Designing a nanobody against human TNFAIP8L2

The target is human tumor necrosis factor alpha-induced protein 8-like protein 2: MESFSSKSLALQAEKKLLSKMAGRSVAHLFIDETSSEVLDELYRVSKEYTHSRPQAQRVIKDLIKVAIKVAVLHRNGSFGPSELALATRFRQKLRQGAMTALSFGEVDFTFEAAVLAGLLTECRDVLLELVEHHLTPKSHGRIRHVFDHFSDPGLLTALYGPDFTQHLGKICDGLRKLLDEGKL

The starting binder is a nanobody, numbered sequentially along its chain: DVQLVESGGGLVQAGGSLRLSCAASGFRFDLAMLYWGRQAPGKGREWVSFIVPDDGTNAYASSVKGRFTISRDNAKNTLYLQMNNLKPEDTALYYCAKVESFSSRRADVSWGQGTQVTVSS

Folding the sequences together gives this model.
């Protein structure tokens, strides 16, 4: 019986990236326990929503690959001043999205999928601009795949509905911890 | 004792403006996520806006974006909602809420009692 592990996928993606970096040592990438737990829950939600293990694995794999590639660009000092401003804006938009997701999950408000979908689409657009001159069209496709999947109003409405209550709770717990720890 | 007291509501014609205030006490105002919500008769609670404590990150419901502005004044422990170009659909009881960042509990929310906004056509 095969179980999903975001840590295993992250290690595989790290090894592939290392084989492409001429003469550069890549330290173990930093998917901490909380981030791994959130990614594993996003996988489970995606699998249940799409009814497809391969589709869910593909979207989480793309997310991990994008995260690793952006982290390597940042760590290696590859971003110039205007791109560092975009990276700051991207982090601010991710925080905005995470806080909005927590708000709908923890405060008794009527869920509004369009708000969260719009914030995720903005995150996508800022990230695409940030990496425009650094990553391949294949990686740009991975970015669109991830954000378009999670910005789907149908998926978001299902996630905040009764069938995904436990999954949403775990995602919110992880997002809150990441925010409290300054990792988002 | 946490207290959240809204004021500034009233009757206004469509196209008009109002500024709501939420006076807060009994918690670390500068460390809390702060919200405006509204509720029209027979409807659920509608999220309007939030503002986070450290960098002022905010977001708005799509129905109010571009017309409403959330802000806060930490020196006065007061949250504001500037409402411009008001529409009859904005008629509701408006209330503020907080979630303290140190609580780490999903259900640890405190609500004000609200201030009525009525927009005539």
């Amino acid at each position: 019986m095969e179980s999903f592990s975001s840590k295993s996928l992250a290690l595989q993606a790290e090894k592939k990236l290392l084989s492409k970096m001429a003469g550069r040592s890549v330290a173990h990438l930093f998917i901490d326990e909380t981030s791994s737990e959130v990614l594993d829950e996003l996988y489970r939600v995606s699998k249940e929503y799409t009814h497809s293990r391969p589709q869910a694995q593909r979207v989480i794999k793309d997310l991990i690959k994008v995260a690793i590639k952006v982290a390597v660009l940042h760590r290696n000092g590859s971003f110039g001043p205007s791109e560092l401003a975009l990276a700051t804006r991207f982090r601010q938009k991710l925080r905005q999205g995470a806080m909005t997701a927590l708000s709908f999950g923890e405060v008794d408000f009527t869920f509004e999928a369009a708000v969260l979908a719009g914030l995720l689409t903005e995150c996508r657009d800022v990230l695409l601009e940030l990496v425009e001159h650094h990553l391949t069209p294949k990686s740009h496709g991975r970015i669109r795949h991830v954000f378009d999947h999670f910005s789907d109003p149908g998926l978001l409405t299902a996630l905040y509905g009764p069938d995904f209550t436990q999954h949403l709770g775990k995602i919110c717990d992880g997002l809150r911890k990441l925010l409290d720890e300054g990792k988002l | 004792d946490v207290q959240l007291v809204e004021s500034g509501g009233g009757l206004v014609q469509a196209g008009g403006s109002l500024r709501l205030s939420c006076a807060a006490s009994g918690f670390r105002f500068d460390l809390a996520m702060l919200y405006w919500g509204r509720q029209a008769p027979g409807k659920g609670r509608e999220w309007v806006s939030f503002i986070v404590p450290d960098d002022g990150t905010n977001a708005y419901a799509s129905s109010v974006k571009g017309r409403f502005t959330i802000s806060r004044d930490n020196a006065k422990n007061t949250l504001y909602l500037q409402m411009n170009n008001l529409k009859p659909e904005d008629t509701a009881l408006y209330y503020c809420a907080k979630v303290e960042s140190f609580s780490s509990r999903r259900a640890d929310v405190s609500w004000g009692q609200g201030t009525q906004v009525t927009v005539s056509s």

All structures and binding effects here come from computation rather than experiment.

What happens when the binder's CDR3 loop takes S101N/R105P/A107G?

Result: a slight predicted loss, so the starting design remains the parent sequence. Binder S101 and R105 only graze target D180 and E106, respectively, and none of the replacements holds a steady contact. Binder F102 gains packing against target L102 and L179. Proline and glycine may change the loop's preferred shape, but the contacts give no clear cause.

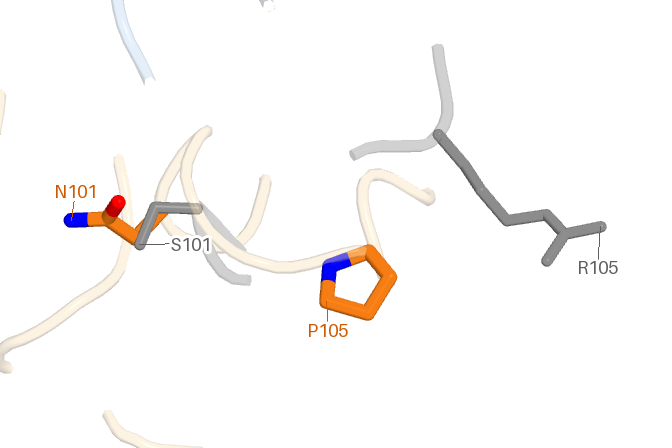
R105P and S101N, with the old binder overlaid on the new pose, old side chains gray and new ones orange; target residues, blue in other close-ups, are too distant to draw. Here and below, any dashes link polar atoms that lie close in one sampled model; the text goes by what most predictions agree on, which may be fewer bonds.

How does T57S/N58S/A107G fare?

Result: level in the prediction, and the parent sequence stays. Shortening binder T57 gives up its packing on target Q96. Binder position 58 keeps its hydrogen bond to Q96, which uses the binder's backbone and so can survive a change of side chain.

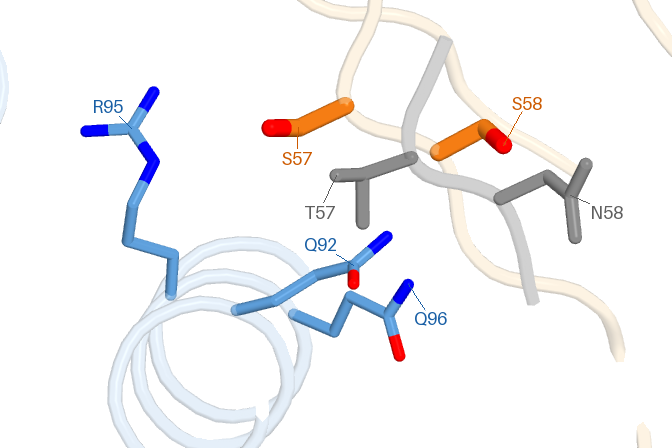
T57S and N58S beside target Q92, R95 and Q96.

What do the polar side chains of F50E/A59H do in CDR2?

Result: essentially no predicted change, and neither is kept. Binder F50 lies against target M99 and T100, whereas glutamate contacts only T100, adding a hydrogen bond. Binder H59 hydrogen-bonds to target Q96 and reaches L119. The pose shifts, and binder D55 loses its salt bridge to target R95, so gains and losses may cancel.

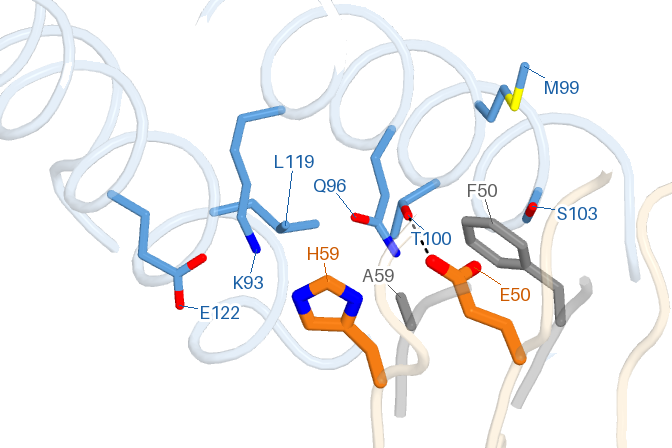
F50E and A59H with nearby target residues, including Q96, M99, T100 and L119.

And A59Q/S104E?

Result: a predicted tie, leaving the parent sequence in place. Binder position 59 trades target Q96 for V115 and L119, and binder E104 finds target K177. Perhaps offsetting this added reach, binder D55 and K65 lose their salt bridges to target R95 and E122.

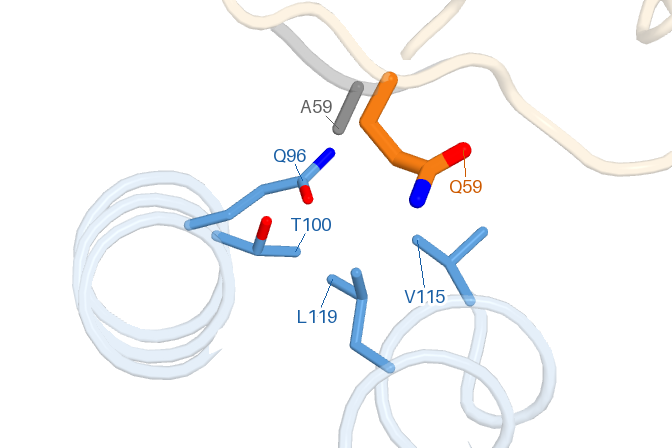
A59Q among target Q96, T100, V115 and L119.

Where does T57S/V99Q land?

Result: about even in the prediction, so it is set aside. Binder V99 only brushes the target, while the longer, polar glutamine hydrogen-bonds to target E106. Meanwhile binder S57 makes little contact with target Q96, and the bridge from binder D55 to target R95 disappears.

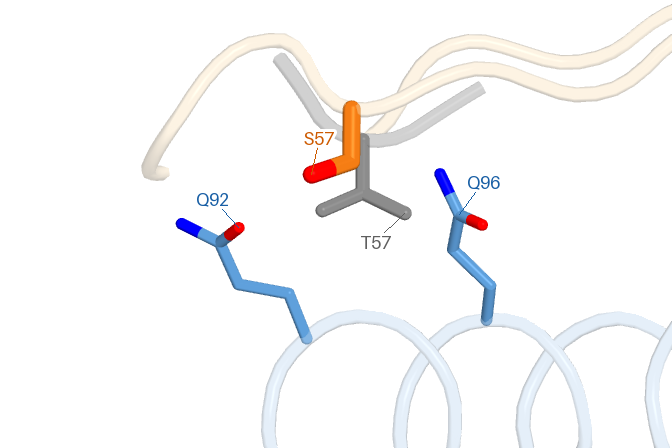
T57S near target Q92 and Q96.

What should we expect from D55Y/N58L in CDR2?

Result: the design comes out behind in the prediction and is dropped. In the parent sequence, binder D55 pairs with target R95, and the backbone of binder N58 bonds to target Q96. Removing a charge and adding hydrophobic bulk may suit this polar patch poorly, but the new pose is too uncertain to interpret.

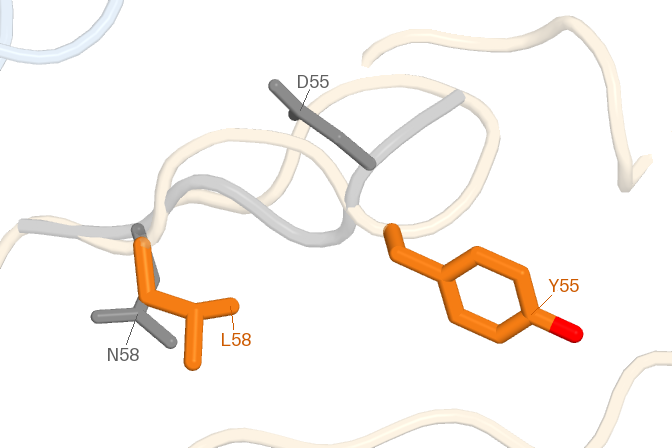
D55Y and N58L, with the old binder overlaid on the new pose and no target residue near enough to draw.

Suppose we change CDR1 and CDR3 together, with Y35Q/R106S?

Result: a large predicted loss, and the parent sequence stands. Binder Y35 had hydrogen-bonded to target S103 and rested against S103, V107 and F109. Binder R106 had contacted target E106 and G169 and formed a salt bridge with D173. Losing either the ring or the charge could be costly, but no reliable pose emerges, and the two effects cannot be separated.

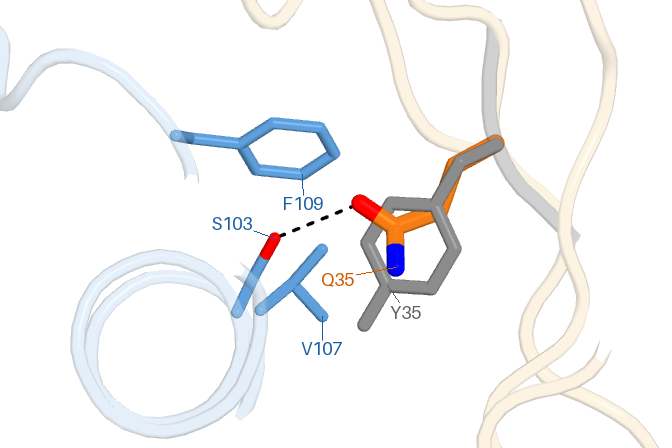
Y35Q with target S103, V107 and F109.

How about V99S/S101L in CDR3?

Result: this design comes out slightly ahead in the prediction and becomes the parent sequence. Binder S99 gives up valine's faint contacts, L101 grazes target L102 and R176, and neighboring binder F102 settles against target D180. The loop may sit a little better, though such light contacts explain little.

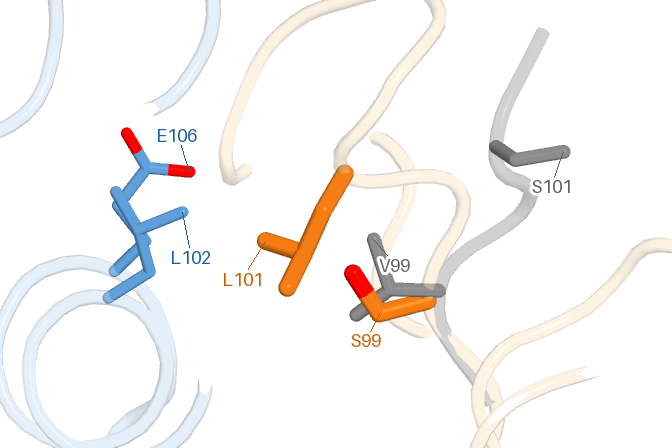
V99S and S101L near target L102 and E106, with the old binder overlaid on the new pose.

What does F102Y/R106N do to this parent sequence?

Result: a predicted loss, so neither mutation is kept. Binder Y102 adds a hydrogen bond to target D180 but leaves L179. Binder N106 exchanges arginine's bond to the backbone of target G105 for bonds to the backbones of E106 and D108. Elsewhere, binder Y35 loses its bond to target S103, and binder R45 its packing on target F109. The new hydrogen bonds apparently do not repay what is disturbed.

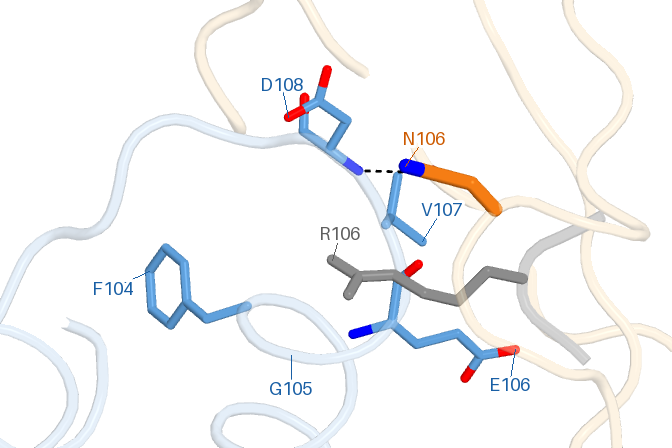
R106N beside the target stretch from F104 to D108.

What follows from F50Q/A59L/L101Y?

Result: a predicted gain, and all three mutations enter the parent sequence. Binder Q50 replaces aromatic packing with a hydrogen bond to target T100. Where their predecessors hardly touched, binder L59 now rests against target Q96 and L119, and binder Y101 against target L102 and R176. The backbone of binder R105 also bonds to target R176. Fuller packing is a plausible reason, though no single mutation can take the credit.

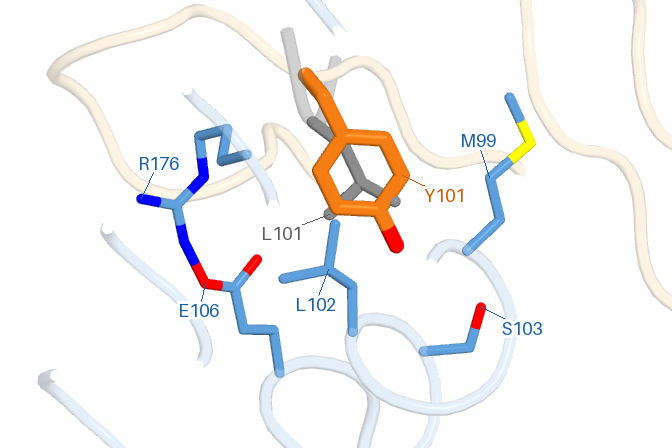
L101Y among target M99, L102, S103, E106 and R176.

How does the prediction respond to M33K/L59A?

Result: the design falls far behind in the prediction and is discarded. In CDR1, binder M33 had lain against target M99; lysine instead hydrogen-bonds to target S103 and pairs with E106. Binder A59 cannot reach target L119, binder Y101 leaves target L102, and binder R105 loses its bond to target R176. The lost packing may matter, or lysine may fit poorly among these neighbors.

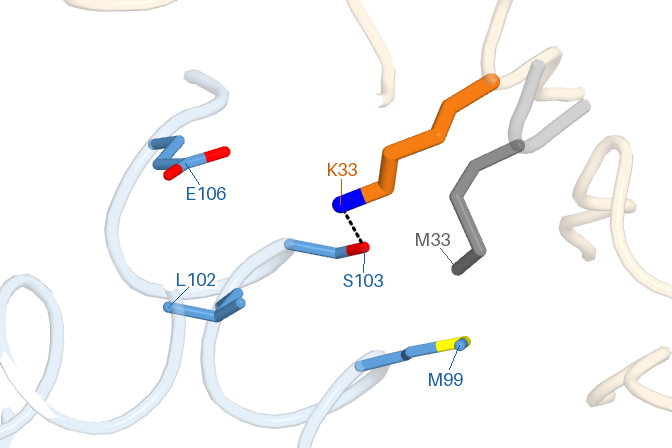
M33K facing target M99, L102, S103 and E106.

What about S103R/R105W in the binder's CDR3?

Result: slightly behind in the prediction, with the parent sequence unchanged. Binder S103 had sat against target D180, which arginine only skims. Binder W105 lacks the backbone bond that R105 made to target R176. Neither bulky replacement seems to find a surface to settle on.

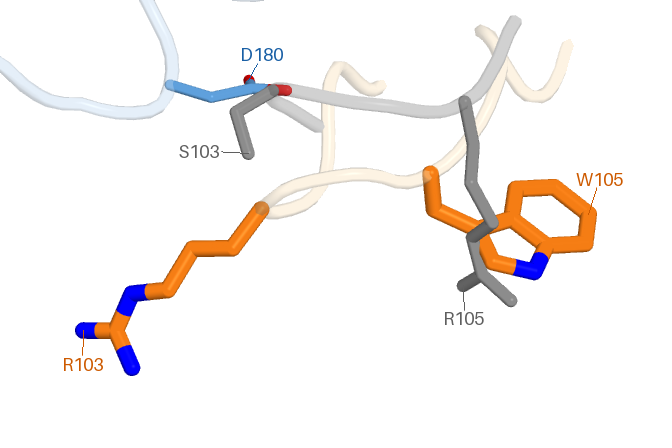
Binder S103R and R105W near target D180, with the old binder overlaid on the new pose.

What if all three binder loops change, with Y35L/Q50H/D54Q/S103N?

Result: the predicted loss is large, and nothing carries forward. Binder L35 keeps target F109 but loses tyrosine's contacts with target S103 and V107. Binder Q54 turns a salt bridge with target R95 into a hydrogen bond, while binder H50 and N103 still reach target T100 and D180. Both designs that replace binder Y35 fare very poorly, which casts suspicion on that change without isolating it.

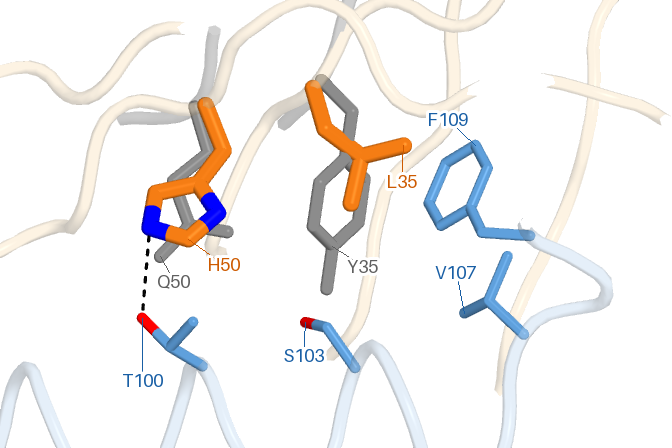
Y35L and Q50H with target T100, S103, V107 and F109.

Where would you place M33K/Q50F/L59A/Y101L?

Result: ahead in the prediction, making it the parent sequence. Binder K33 hydrogen-bonds to target S103 and the backbone of M99, while binder F50 and L101 both pack against that methionine. Binder D55 regains its salt bridge to target R95, although binder Y35 loses its bond to target S103.

Three of these mutations are reversions, so this is the V99S/S101L design plus M33K, and in that setting lysine accounts for a predicted gain. Yet the M33K/L59A design, which differs only in having Q50 and Y101, falls far behind. Lysine may help only when its neighbors take over the hydrophobic cover that binder M33 gave target M99.

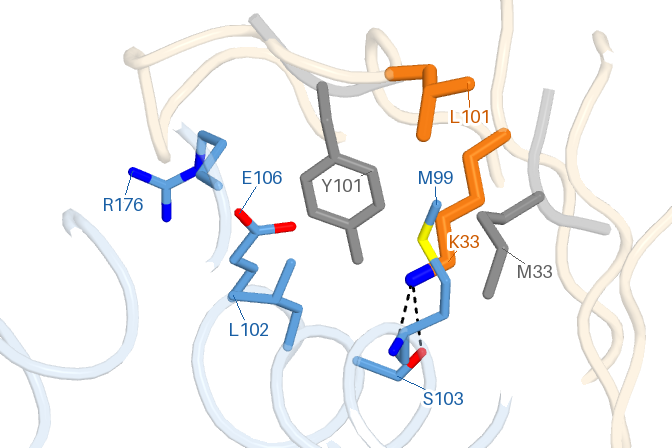
M33K and Y101L around target M99, L102, S103, E106 and R176.

What is the effect of R28T/P53I, in CDR1 and CDR2?

Result: a slight predicted gain, and both mutations are kept. Neither binder position holds a steady target contact before or after, and binder D54 loses its salt bridge to target R95. The contacts do not explain the gain.

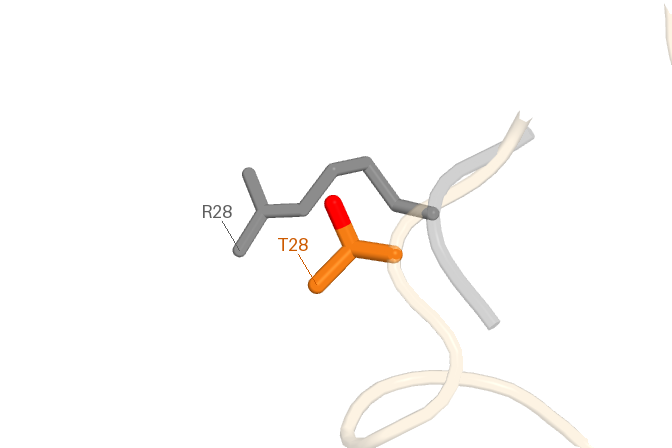
R28T, with no target residue close enough to draw.

That design is the best overall, far ahead of the start in the prediction, and it carries R28T/M33K/P53I/V99S/S101L: DVQLVESGGGLVQAGGSLRLSCAASGFTFDLAKLYWGRQAPGKGREWVSFIVIDDGTNAYASSVKGRFTISRDNAKNTLYLQMNNLKPEDTALYYCAKSELFSSRRADVSWGQGTQVTVSS

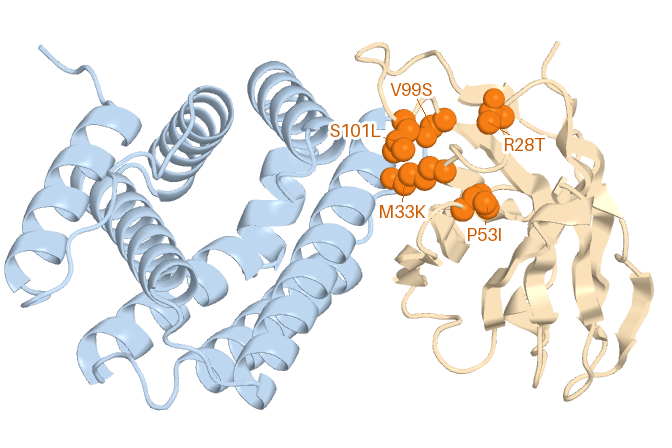
The whole final complex, with the target pale blue, the binder pale orange and side chains that differ from the start as orange spheres.

So what does this target want from a binder? The predictions favor hydrophobic cover for target M99, supplied by binder F50, V52 and L101. With that cover, they favor lysine at binder position 33, whose chain lies along M99 while its charged tip reaches target S103 and E106. They also favor designs that keep the aromatic Y35, which joins binder V109 and the framework's W47 and W111 over the target patch of F104, V107, F109 and V115. Those three companions are never varied, so their importance is inferred from contacts alone.

Around this center, the favored design has polar partners: binder D55 for target R95, binder K65 for target E122, binder S62 for target E112, and backbone bonds from binder R45 and N58 to target T110 and Q96. In CDR3, binder S99 and R106 meet target E106, and binder F102 rests on target D180.

The predictions disfavor designs that replace binder Y35 or R106, put hydrophobic bulk at binder positions 55 and 58, or, more mildly, enlarge binder positions 103 and 105, though each warning rests on combined mutations. They also argue against pairing binder K33 with Q50 and Y101, and favor its polar bonds when the packing around target M99 is preserved.